Engineer: The target is a RAMA domain-containing protein from Pseudonocardiaceae, possibly a single domain of it: MNQLDLADSDYDRVMLLARAWQVSGGEAVRRLLDHFVREVGTPAAGQEPADDGVPIYADYGGERVEARYHKATKRVDITSGVLAGRSYKSPSGAAMGVVQALNPNVHNNRNGWSFWFIAENGEALQTIRP

The starting nanobody, numbered sequentially rather than by an antibody scheme, is: QVQLQESGGGLVQAGGSLRLSCAASGRTPIIYSMGWFRQAPGKEREFVAAIIRRSGITKYVDSVKGRFTISRDNSKNTVYLEMNSLKPEDTAVYYCGAAVGAGGGNYGANDFDYWGQGTQVTVSS

Structure prediction before any mutation:
Amino acid sequence: MNQLDLADSDYDRVMLLARAWQVSGGEAVRRLLDHFVREVGTPAAGQEPADDGVPIYADYGGERVEARYHKATKRVDITSGVLAGRSYKSPSGAAMGVVQALNPNVHNNRNGWSFWFIAENGEALQTIRP
Amino acid sequence: QVQLQESGGGLVQAGGSLRLSCAASGRTPIIYSMGWFRQAPGKEREFVAAIIRRSGITKYVDSVKGRFTISRDNSKNTVYLEMNSLKPEDTAVYYCGAAVGAGGGNYGANDFDYWGQGTQVTVSS
Repeated sequence: MNQLDLADSDYDRVMLLARAWQVSGGEAVRRLLDHFVREVGTPAAGQEPADDGVPIYADYGGERVEARYHKATKRVDITSGVLAGRSYKSPSGAAMGVVQALNPNVHNNRNGWSFWFIAENGEALQTIRP
Repeated sequence: QVQLQESGGGLVQAGGSLRLSCAASGRTPIIYSMGWFRQAPGKEREFVAAIIRRSGITKYVDSVKGRFTISRDNSKNTVYLEMNSLKPEDTAVYYCGAAVGAGGGNYGANDFDYWGQGTQVTVSS
């Protein structure tokens, strides 16, 4: 049997969910992990459409994050660093994801159209906003 | 965590001058830029001025150009706003902000990661 050390507040939150779902604590953790994997998405390596992926980047906290912006869908797929493989419905969603991951102690609300820059010319993503 | 402390606010007659300071402290991601915003009662927070830490490049809102000067002292992690020829419409709470990422061409409030508590500037007519 494996053990996991949790802070008291984290343990209580897991057990609250377990009670609400009428499952064991272990099953609650499994459901959370499955949901997280499904929410973050399957790695898209090699399946990426080659249609409208504009290479973009953001410099945040001394780190460069590379991504691709898809004009048809407005989706943003992160391609570098610890966030590689994450996909977001919008530039602002991706910006909030980056801020949440790299600087979790601040409010993560961002305007993605000014957060991201086009790799080809260095202009803000806003310049190709529909 | 970056902690920002403003100082230098107060009451001044129209035409007068004030100098605001904002000192950054704490354990930080690298700060890219610092700046000043202001908020008058019943209005949204407005960009005033910002300075890029490494290059010294500045930006101002049009209404303050020629009257306000932003500067920095990187050895003290401090930015200053020298406000001259003050007008009653400059009355507001002035907030210092710090950004750890390069923003777009506009310095919107949501491009800034950290904020001070604000300092009141009141310009009497």

Analyst: All structures and binding outcomes here are computed, not measured.

Engineer: In the binder's CDR3, D113 hydrogen-bonds to and rests against target Y60, and forms a salt bridge with target R110. What does D113G do?

Analyst: The modelled interface deteriorates sharply, and no reliable pose emerges. Glycine lacks the carboxylate that engages both residues, so the loop probably loses an anchor.

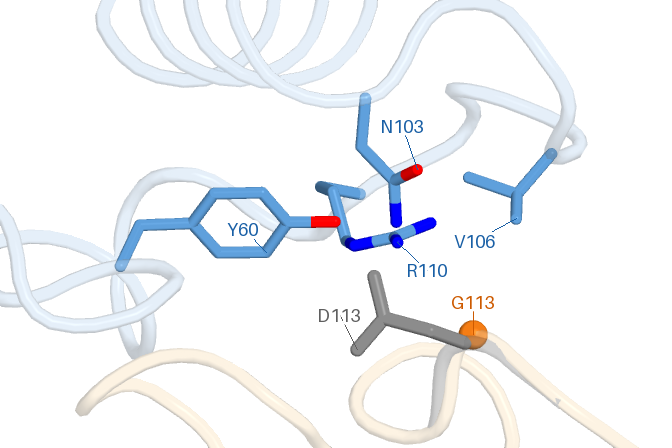
D113G overlaid on the earlier pose near target Y60, N103, V106 and R110, with the old side chain gray, the new orange and target residues blue. Here and below, any dashes link polar atoms that lie close in one sampled model; only those that persist from model to model count as bonds in the text.

Engineer: V100, also in CDR3, lies against target Y60 and G61, with a backbone hydrogen bond to G61. What about V100F?

Analyst: It is superior by the score and becomes the parent sequence. F100 keeps those contacts and reaches target N103, the ring probably covering more surface. Binder I30 and D113 gain packing against target G61 and V106 respectively, though binder A102 loses its backbone bond to target D59.

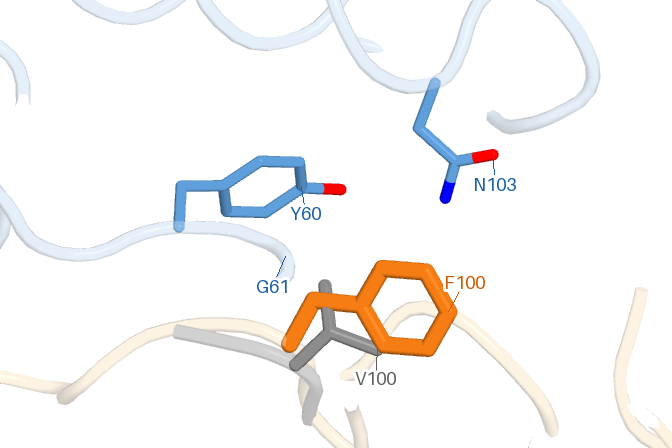
V100F with target Y60, G61 and N103.

Engineer: With that ring against target Y60, G61 and N103, how does F100K fare?

Analyst: It is far less likely to bind, by the model, and its placement is uncertain. A charged tip presumably suits this patch poorly compared with a nonpolar group.

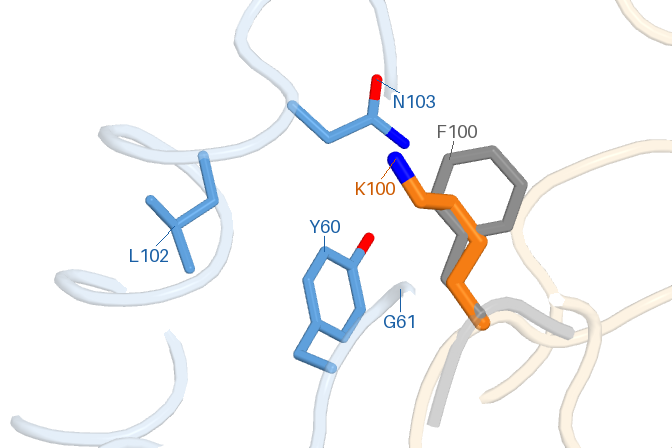
F100K with target Y60, G61, L102 and N103.

Engineer: P29 in CDR1 makes no consistent target contact. What happens with P29F?

Analyst: The design is greatly inferior by the score, without a dependable pose. Contacts don't explain this, though proline's rigidity may help shape CDR1.

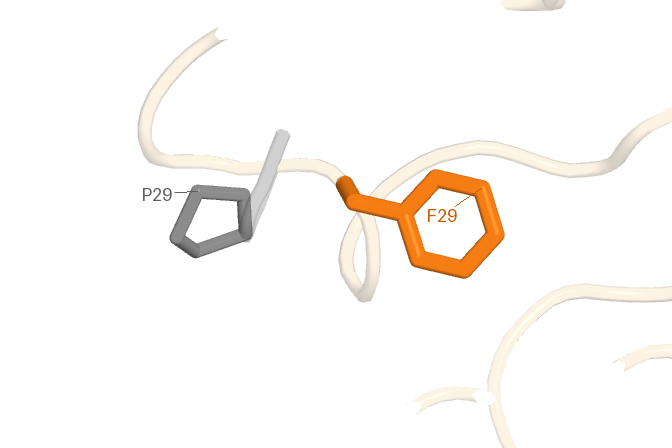
P29F overlaid on the earlier pose.

Engineer: A102 in CDR3 sits against target F117. And A102L?

Analyst: The modelled interface deteriorates. Leucine only grazes target D59 and F117, so its branched shape may fit poorly here.

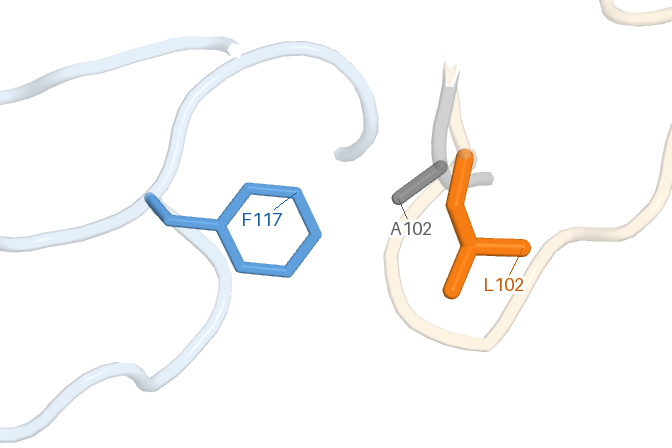
A102L with target F117.

Engineer: Back at F100, which covers target Y60, G61 and N103, what does F100M give?

Analyst: The score is about level, and phenylalanine stays. Methionine retains the Y60 packing and the backbone bond to G61, suggesting that a large nonpolar side chain suffices without being aromatic.

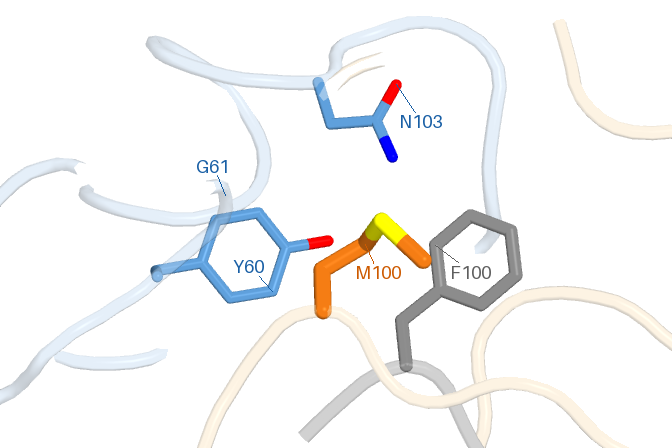
F100M with target Y60, G61 and N103.

Engineer: In the parent sequence, CDR3's G104 just brushes target S114. What about G104K?

Analyst: Binding becomes much less likely, by the model, with no trustworthy pose. Either lysine's size or its charge could be responsible.

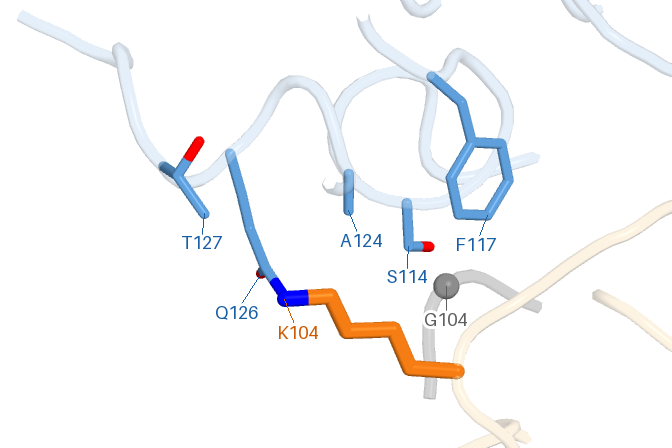
G104K with target S114, F117, A124, Q126 and T127.

Engineer: And G104I, at that same glycine beside target S114?

Analyst: The modelled interface deteriorates severely, again without a settled pose. Isoleucine is uncharged, which points toward crowding or a backbone shape that needs glycine.

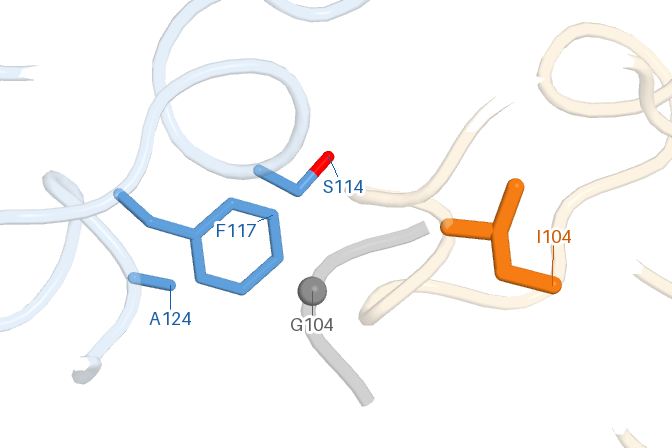
G104I overlaid on the earlier pose near target S114, F117 and A124.

Engineer: D111 in CDR3 lightly touches target R110 and S114. How does D111Q compare?

Analyst: The score hardly moves, and the substitution is not kept. Glutamine skims only R110, so a negative charge seems dispensable at this position.

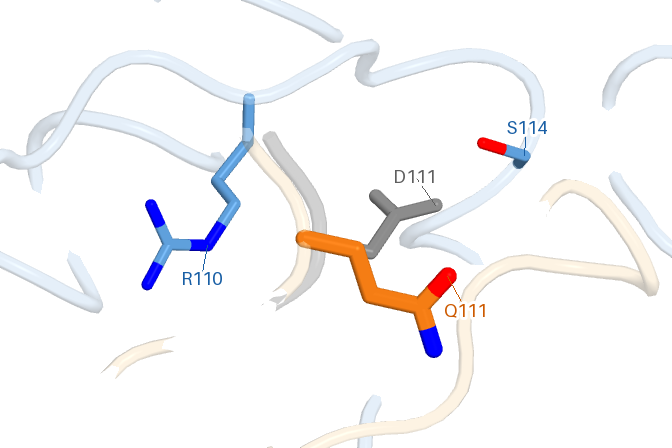
D111Q with target R110 and S114.

Engineer: What if A102G removes the binder methyl group next to target F117?

Analyst: The design is about as likely to bind, by the model, and alanine remains. Glycine makes glancing contact with target D59, S114, F115 and F117. The methyl apparently contributes little.

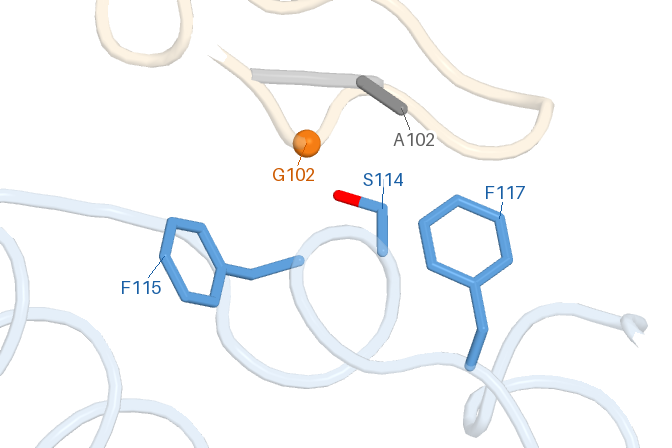
A102G with target S114, F115 and F117.

Engineer: F112 in CDR3 has only marginal contact with target H107. What does F112H do?

Analyst: The modelled interface is comparable, leaving the parent sequence unchanged. H112 makes a backbone hydrogen bond to H107, and binder D113 gains a bond to target N103, while binder N110 loses its backbone bond to target R110. These changes may offset one another.

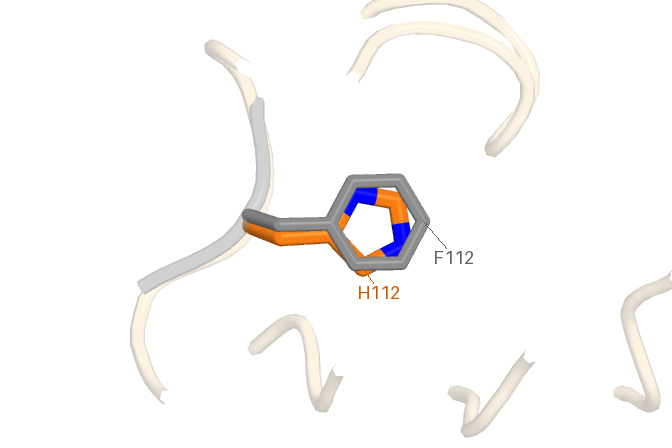
F112H, with no target residue near enough to draw.

Engineer: G101 in CDR3 grazes target D59 and Y60. And G101T?

Analyst: It is inferior by the score, and its pose is uncertain. Threonine's branch may crowd a stretch where the two backbones run close together.

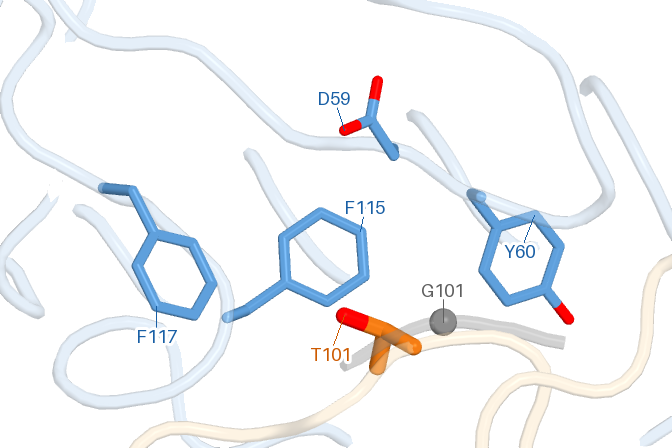
G101T with target D59, Y60, F115 and F117.

Engineer: G103, in the same loop, brushes target S114. What comes of G103M?

Analyst: The modelled interface improves, and M103 joins F100 in the parent sequence. Methionine touches target S114 and F117 only lightly, but binder A102 recovers its backbone bond to target D59. The benefit may come from steadying the loop.

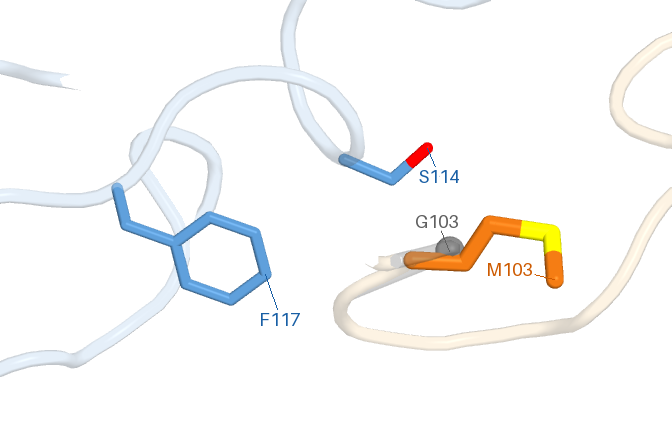
G103M with target S114 and F117.

Engineer: Binder G104 now has a backbone hydrogen bond with target S114. What about G104L?

Analyst: By the score it is far inferior, with no credible pose. Lysine, isoleucine and leucine all fare badly here, suggesting that this close approach needs glycine's small size or flexibility.

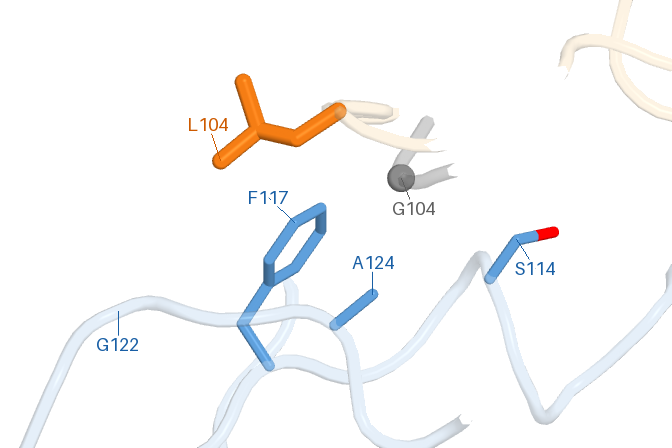
G104L with target S114, F117, G122 and A124.

Engineer: Binder A102 rests on target F117 and bonds to the D59 backbone. How does A102R fare?

Analyst: It is more likely to bind, by the model, and enters the parent sequence. Arginine keeps both contacts and adds hydrogen bonds to target Y57 and the backbone of target G122. Binder N110 also gains a backbone bond to target H107. Arginine's slender stem and polar tip probably reach partners that leucine cannot, outweighing the like charge of nearby target R64.

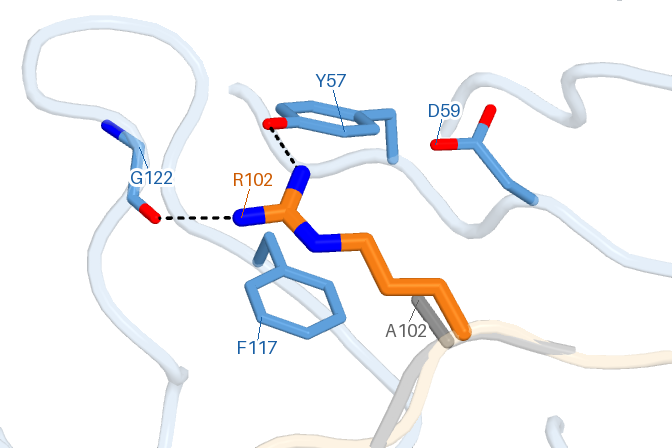
A102R with target Y57, D59, F117 and G122.

Engineer: G56 in CDR2 has no lasting target contact. What does G56S change?

Analyst: By the score, next to nothing, so glycine stays. Serine also lacks steady contact, and the loss of binder N110's bond to target H107 has no evident cost.

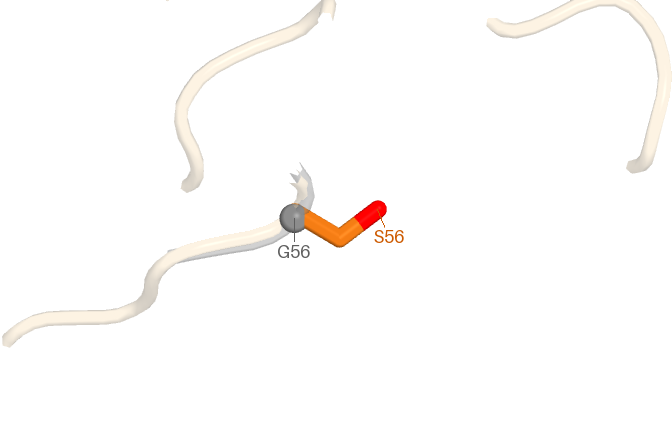
G56S, with no target residue near enough to draw.

Engineer: Its neighbour S55 likewise makes no steady contact. And S55D?

Analyst: The modelled interface is about equal, and the substitution is not carried forward. Aspartate stays clear of the target, which probably explains the tolerance, although binder R102 gains a salt bridge with target D59.

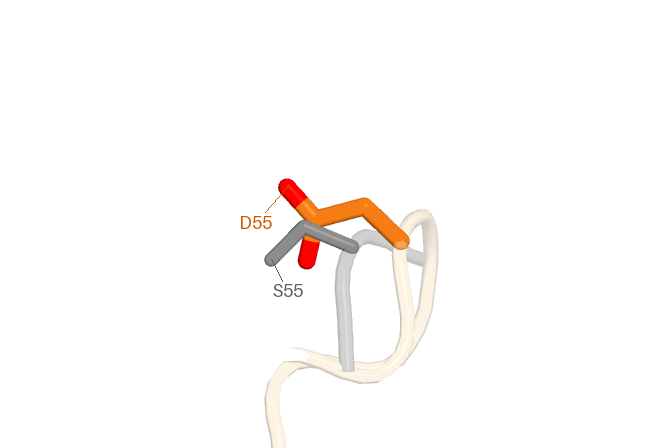
S55D, with no target residue near enough to draw.

Engineer: Binder F112 still only skims target H107. What happens with F112S?

Analyst: The design is much less likely to bind, by the model. The pose shifts, serine grazes target R110, and binder Y32 settles against target D59. Binder R102 moves away from target R64 and loses its bonds to target Y57 and D59. Since histidine is tolerated in an earlier parent sequence, a ring here may support CDR3's shape.

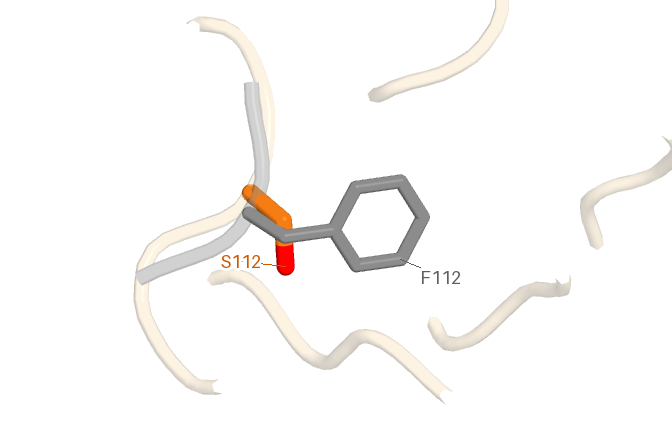
F112S, with no target residue near enough to draw.

Engineer: Which design is best overall?

Analyst: V100F/A102R/G103M is far superior to the start by the score, with a confidently predicted interface: QVQLQESGGGLVQAGGSLRLSCAASGRTPIIYSMGWFRQAPGKEREFVAAIIRRSGITKYVDSVKGRFTISRDNSKNTVYLEMNSLKPEDTAVYYCGAAFGRMGGNYGANDFDYWGQGTQVTVSS

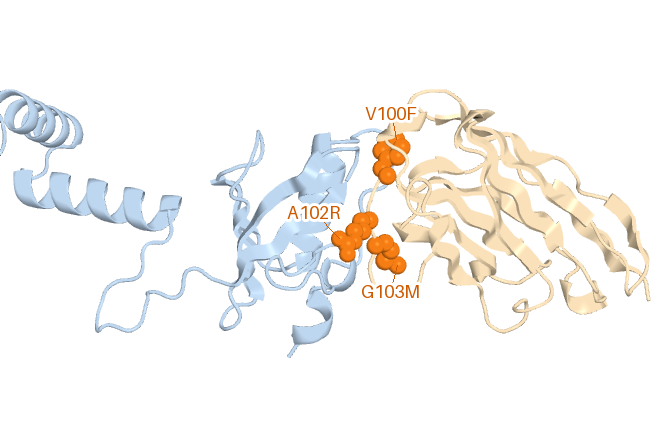
The final complex, with the target pale blue, the binder pale orange and substituted side chains as orange spheres.

Engineer: What does this target want from a binder?

Analyst: The predictions favor a CDR3 that makes backbone hydrogen bonds to target D59, G61 and S114. Binder position 100 prefers a large nonpolar side chain, phenylalanine or methionine, against target Y60. Arginine at 102 lies on target F117 and reaches Y57 and G122, with methionine at 103 possibly steadying the loop. Binder D113 supplies a carboxylate for target Y60, N103 and R110. Around this core, binder Y114 meets target N103 and V106, binder N110 makes backbone bonds to target H107 and R110, and binder I30 touches target G61.

On the binder, the predictions also favor keeping glycine at 101 and 104, proline at 29 and a ring at 112, while positions 55, 56 and 111 tolerate the substitutions tried. They argue against lysine at 100, leucine at 102, bulk at 104 and stripping the side chain from 113.